The target is the major tropism determinant N-terminal domain-containing protein, from bacteria.

Target sequence: MLIQFKRGNKVDLPILESGEPAFTTDTKNLYIGTGTENVQIAGDQTYTHIQSVPAMVWTVTLPEWFKEHPGVVITDSAGTQVFGEVNYSYPVVTLSFAAPFGGQAHFN

Starting minibinder: SNPEIEPLEATLEQLENHVFNDRIGERVGKGAVKIIEEEIRESRNRRKRRELRRVLRKFERFLEEEEKDKDELMELLRELIEILKKFEN

Here is the predicted structure of the unmutated complex.
Amino acid sequence: MLIQFKRGNKVDLPILESGEPAFTTDTKNLYIGTGTENVQIAGDQTYTHIQSVPAMVWTVTLPEWFKEHPGVVITDSAGTQVFGEVNYSYPVVTLSFAAPFGGQAHFN
Amino acid sequence: SNPEIEPLEATLEQLENHVFNDRIGERVGKGAVKIIEEEIRESRNRRKRRELRRVLRKFERFLEEEEKDKDELMELLRELIEILKKFEN
């Protein structure tokens, strides 16, 4: 007996019914619906925060489904890794630095 | 316009209603000290330098405190921003 999930491109994914699974064939992610949104339950769990305005503190609110203590890699605008203090208070991650700068925080 | 004002205002906004601890306070305070020292070094305005040195001493005292108080830090940041805006022209 073969059981297959609904599948197609991410852009074509409808809001799934509660408990309905789907697989995105282009992005290779697995989702389950709640009836009002689609929750990714497998594939890469990544989130990128972009800080366009330089600041000594970056306050990042993680997506609702994200894990509580993701790893974070912080890069400046040139792509160089920088280091700051990381404070976790789910769903918020606070990054603090001894100088203002902009860049990106990559969570996974 | 002074390019340090926007980052300081953004930092102040991020501190408001968010998590705070001694490490965040120390990082921000040290960053503010560096900004103030550079502004003093670059300024030819004696009145501006005098006001900046006054607030610099307040940040230095803040950094010496064993426990960092968020409201104190935010007030110091507002004072610094006001000084920079006052001499922005």

Every structure here, and every gain, loss or tie, is computed rather than measured.

## Design 1: R23→Q + I24→L + R27→A

On the binder's second helix, R23 and R27 form salt bridges with target E85. R27 also touches target S96 and F97, while I24 meets T94 and S96. Does this trio send predicted binding up, down, or leave it flat?

Result: Down. The variant cannot be placed reliably on the target, and no single mutation can be blamed. The starting sequence remains our template, which changes only when a design beats it.

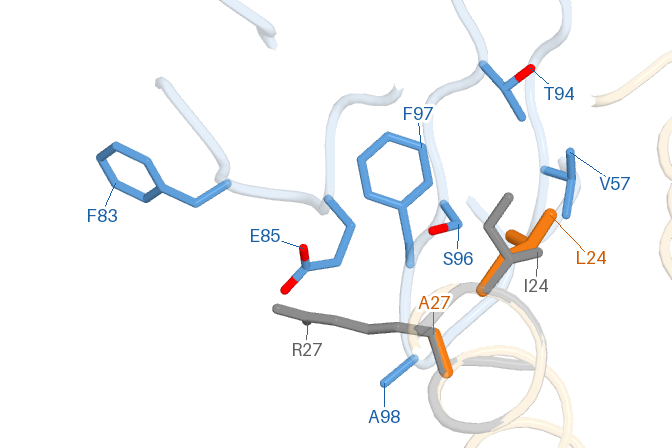
R27→A and I24→L, overlaid on the template's pose near target E85, T94 and S96, with old side chains gray, new ones orange and target residues blue. Dashes in these pictures mark polar contacts in a single prediction; the text follows the consensus of the predictions, so the two can differ.

## Design 2: I35→L

Farther along that helix, binder I35 rests against target P100. How would leucine change the interaction?

Result: It is predicted to weaken it, leaving the binding geometry uncertain. The two side chains are equal in size, so branching may matter here.

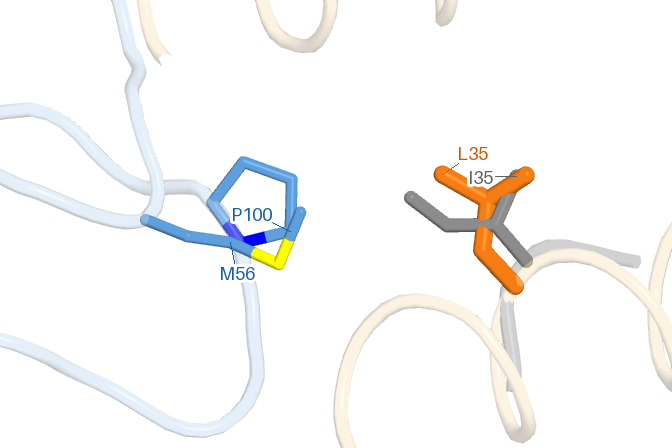
I35→L beside target M56 and P100.

## Design 3: L15→F

L15, on the binder's first helix, contacts target V57. Does phenylalanine make a better binder?

Result: No, a worse one in the prediction, with no dependable placement. A rigid ring may fit less well beside valine.

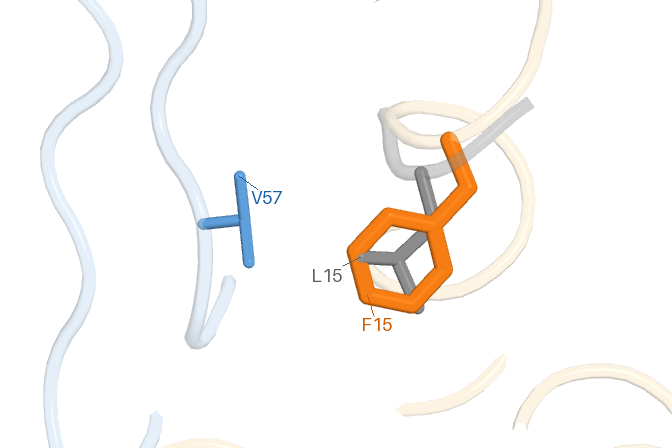
L15→F beside target V57.

## Design 4: V28→W

Binder V28, in the second helix, lies against target M56. Which way does affinity move with tryptophan?

Result: Downward, as modelled. The new contacts are uncertain, but such a large ring plausibly crowds the interface.

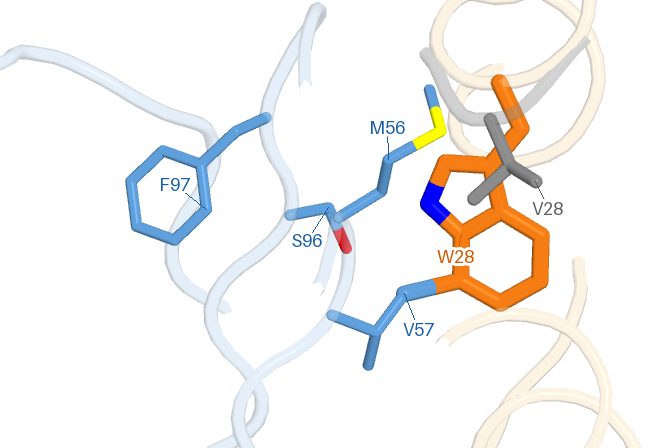
V28→W with target M56, V57, S96 and F97.

## Design 5: L15→K

Return to binder L15 and its contact with target V57. With lysine, is predicted binding up, down, or flat?

Result: Down, and no trustworthy arrangement emerges. Since phenylalanine also loses, this spot seems to prefer a nonpolar side chain of moderate size.

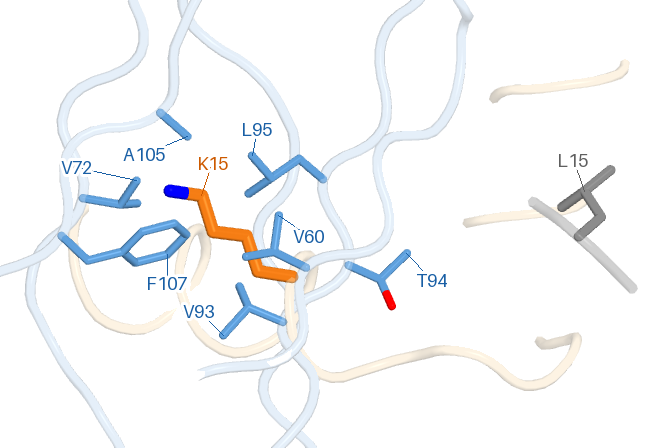
L15→K overlaid on the template's pose, with target V60, V93, T94 and L95.

## Design 6: H18→I

H18, in the loop between the binder's first two helices, touches target T59. How would isoleucine change the interaction?

Result: It is expected to strengthen it. I18 contacts both T59 and T94 of the target, perhaps because its branched hydrocarbon suits their methyl groups. Binder I24 also gains target N87, and R27 gains target G84. This becomes the template.

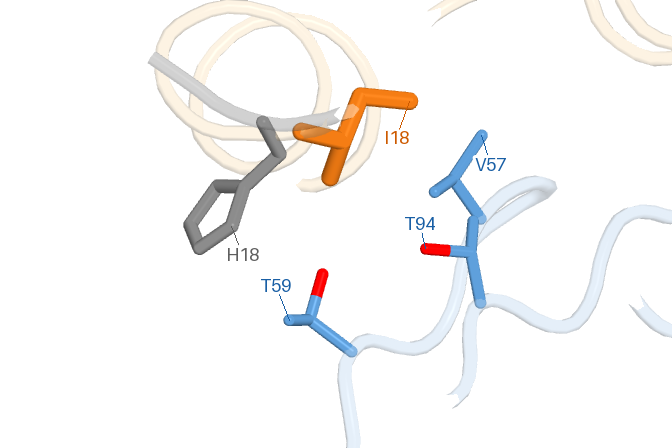
H18→I with target V57, T59 and T94.

## Design 7: G31→A

G31, in the binder's second helix, only grazes target M56, A98 and A99. Does alanine make a better binder?

Result: No, a far worse one by prediction, without a reliable docking position. Alanine usually favors helices, but the target may come too close here to admit even a methyl group.

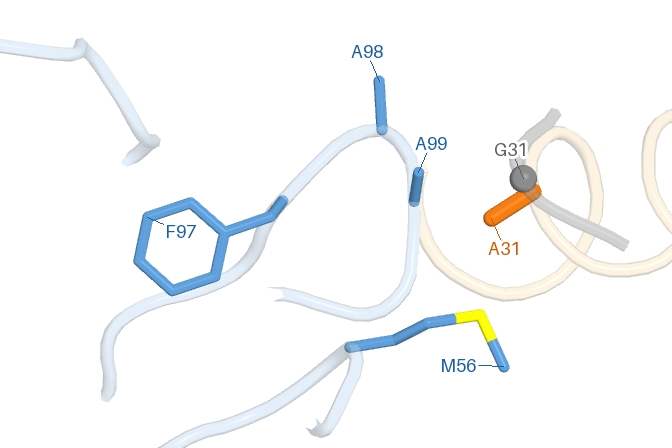
G31→A with target M56, F97, A98 and A99.

## Design 8: R27→I

Binder R27 contacts target G84, E85, S96 and F97, forming a salt bridge with E85. In which direction does isoleucine move affinity?

Result: Upward, as computed. I27 gives up the salt bridge and G84, but still touches E85, S96 and F97 and adds target A98. Binder Q14 gains packing against target T59, while I24 loses S96. Compact nonpolar contact apparently outweighs an ion pair here. The template now includes I27.

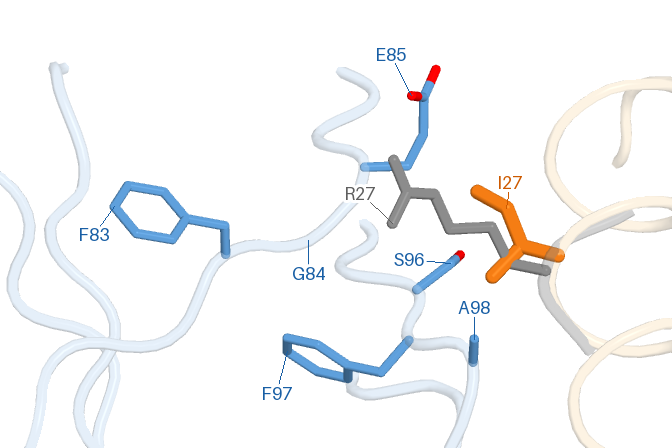
R27→I with target E85, S96, F97 and A98.

## Design 9: P7→K + L8→A + G31→I

In the binder's first helix, P7 sits against target P54 and P100, and L8 brushes M56. Binder G31 skims target M56 and A98. Up, down, or flat for all three mutations?

Result: Predicted binding goes far down, with no credible complex. Bulk at 31 is a suspect, given design 7, but the effects cannot be separated.

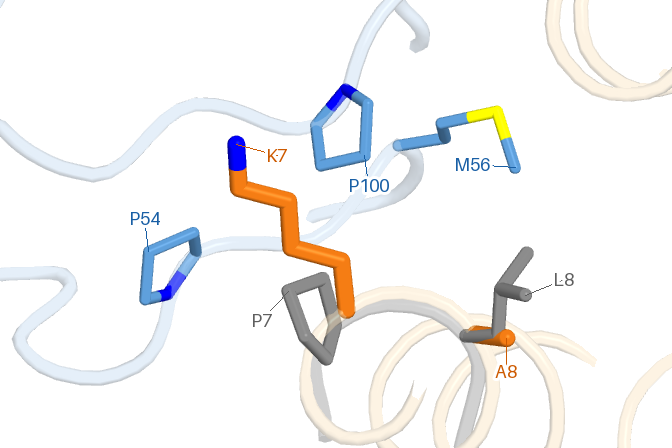
P7→K and L8→A overlaid on the template's pose, near target P54, M56 and P100.

## Design 10: I24→Y

Binder I24 now leans on target N87. How would tyrosine change the interaction?

Result: It would greatly weaken it, the prediction says. The placement is uncertain; perhaps the long aromatic side chain cannot fit between the helix and the target's strands.

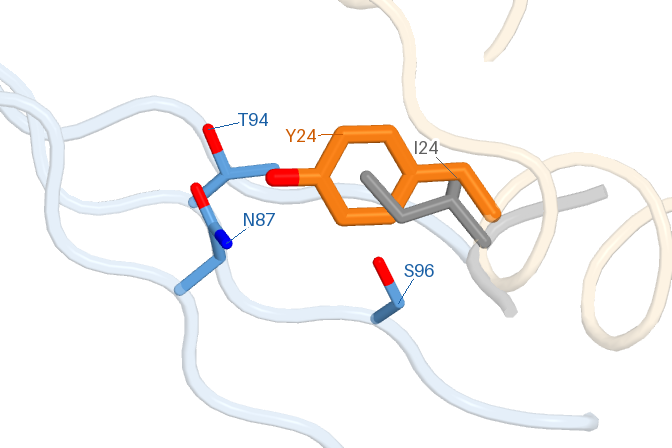
I24→Y with target N87, T94 and S96.

## Design 11: L15→W + R23→Q + A32→D

Binder L15 touches target V57, R23 pairs with target E85, and A32 lightly contacts target M56. Do these mutations make a better binder?

Result: No, a much worse one is predicted, with unresolved contacts. Added bulk, a lost charge pair and an acid near methionine could each contribute.

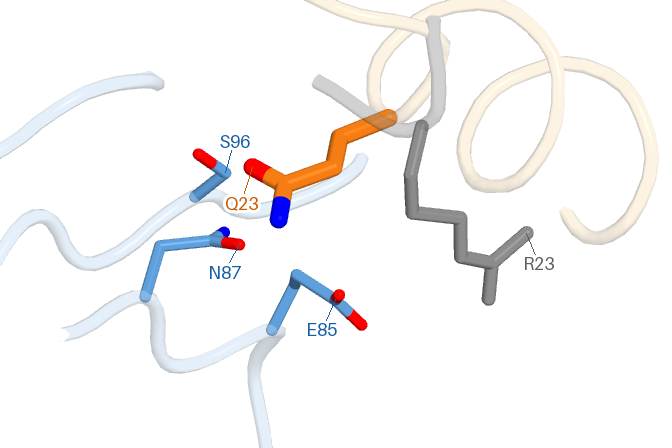
R23→Q overlaid on the template's pose, near target E85, N87 and S96.

## Design 12: P7→W + V28→I + G31→V

Binder P7 meets target P54 and P100, V28 meets M56, and G31 grazes M56 and A98. Which way does affinity move when all three grow?

Result: Steeply downward in the calculation, which finds no convincing fit. Crowding at 31 could again explain it, though the other mutations may share the blame.

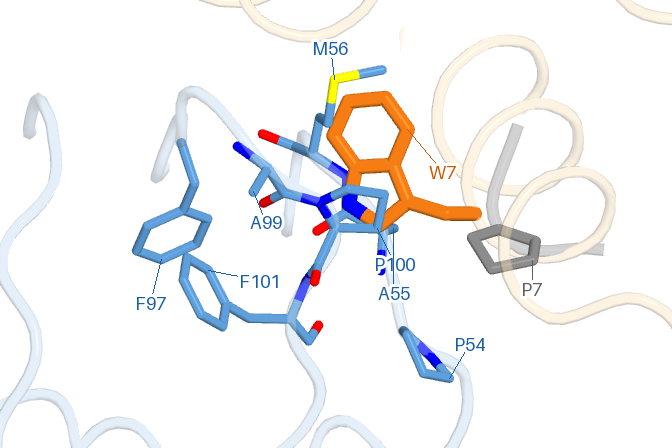
P7→W overlaid on the template's pose, near target P54, M56 and P100.

## Design 13: Q14→D

Q14, on the binder's first helix, touches target V57 and T59 and hydrogen-bonds to T59's backbone and side chain. With aspartate, is binding up, down, or flat?

Result: Far down, by prediction, and the pose is in doubt. Beyond any lost hydrogen bonds, the likely cost is partly burying a negative charge beside V57.

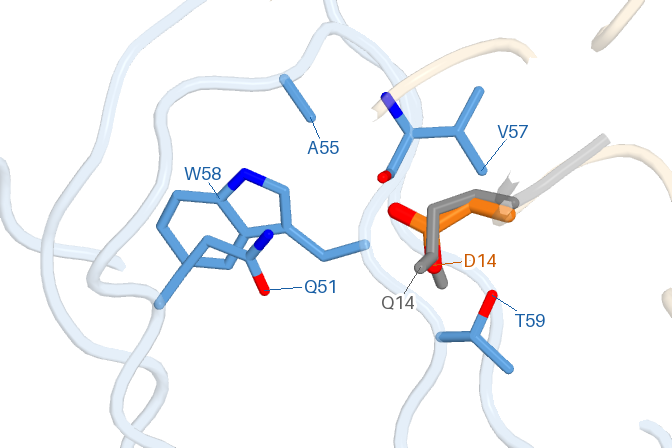
Q14→D with target V57, W58 and T59.

## Design 14: V19→L

V19, in the binder's loop, contacts target S89. How would leucine change the interaction?

Result: It would weaken the modelled interaction. L19 holds no consistent target contact, and binder Q14 loses its hydrogen bond to target T59's backbone. The longer side chain may shift the loop and neighboring helix.

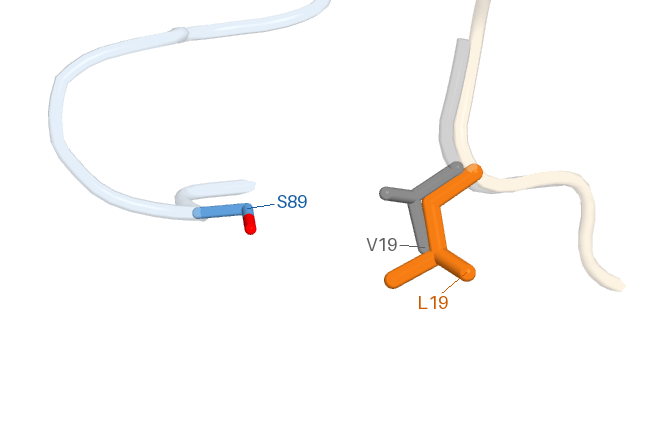
V19→L beside target S89.

## Design 15: G31→R

Binder G31 makes only glancing contact with target M56 and A98. Does arginine make a better binder?

Result: No, predicted binding is far worse, with no settled placement. Small alanine and long arginine each lose heavily alone, suggesting there is no room for a side chain.

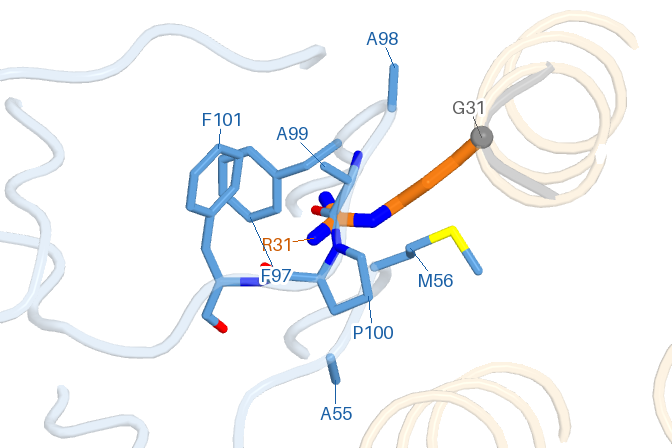
G31→R overlaid on the template's pose, near target M56, A98 and A99.

## Design 16: E4→M + P7→A + Q14→A

Along the binder's first helix, E4 brushes target P100, P7 meets P54 and P100, and Q14 touches V57 and hydrogen-bonds to T59. Where does affinity go with these three mutations?

Result: Upward, as predicted. M4 settles against P100, A7 keeps both proline contacts, and A14 retains only V57. Binder T11 gains contact with target V57, as does I18 with T59. Nonpolar packing may repay the lost hydrogen bonds, though no mutation earns the credit alone. All three enter the template.

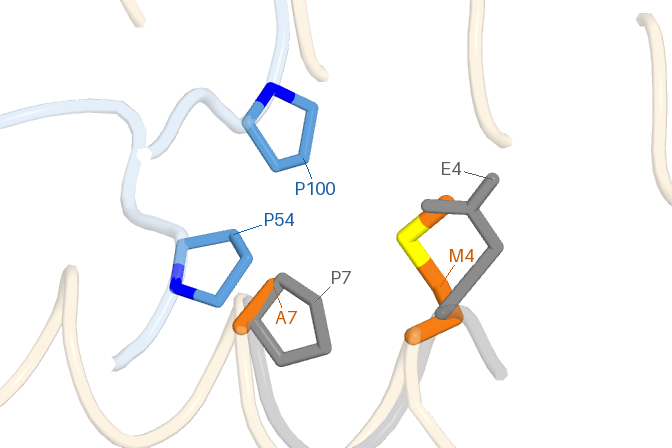
P7→A and E4→M with target P54 and P100.

## Design 17: A7→P + V19→P + N21→K

Binder A7 contacts target P54 and P100. In the loop, V19 touches target S89 and N21 just reaches target N87. Up, down, or flat?

Result: Predicted binding is about flat. Each new residue keeps its predecessor's contacts, though binder T11 loses target V57. The combination seems tolerated, but the template stays unchanged.

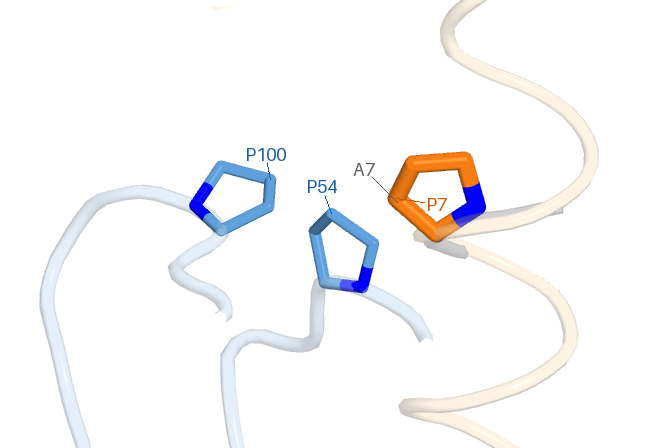
A7→P with target P54 and P100.

## What does this target want?

The best is design 16, carrying E4→M + P7→A + Q14→A + H18→I + R27→I. It is predicted to bind far better than the start, with moderate confidence in its interface.

Final sequence: SNPMIEALEATLEALENIVFNDRIGEIVGKGAVKIIEEEIRESRNRRKRRELRRVLRKFERFLEEEEKDKDELMELLRELIEILKKFEN

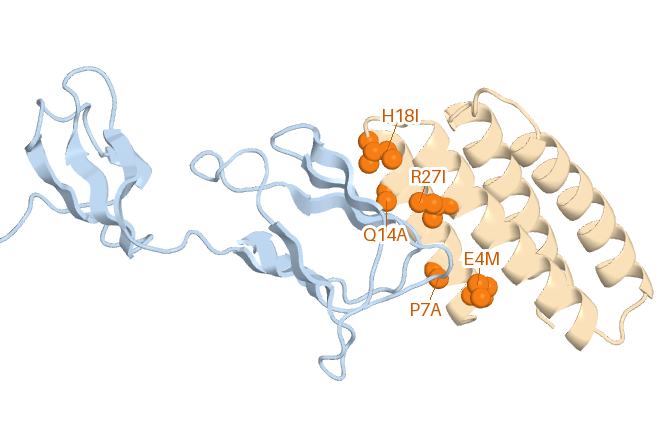
The final complex, with the target pale blue, the binder pale orange and side chains that differ from the start as orange spheres.

The predictions favor a closely fitted, mostly nonpolar face. The clearest gains come from isoleucine at binder 18, against target T59 and T94, and at 27, against target E85, S96, F97 and A98. Methionine at 4 and alanines at 7 and 14 are favored as a group, covering target P100, P54 and V57, though proline also appears acceptable at 7.

They also favor keeping glycine at binder 31, along with the aliphatic L15, V19, I24, V28 and I35. Two polar links persist, neither tested alone: binder T11's hydrogen bond to target M56's backbone, and binder R23's salt bridge with target E85.

They disfavor side chains at binder 31, aromatic rings at 15, 24 and 28, and charge beside target V57, whether aspartate at 14 or lysine at 15. Even a conservative swap to leucine at 19 or 35 lowers predicted binding, so shape appears to matter alongside hydrophobicity.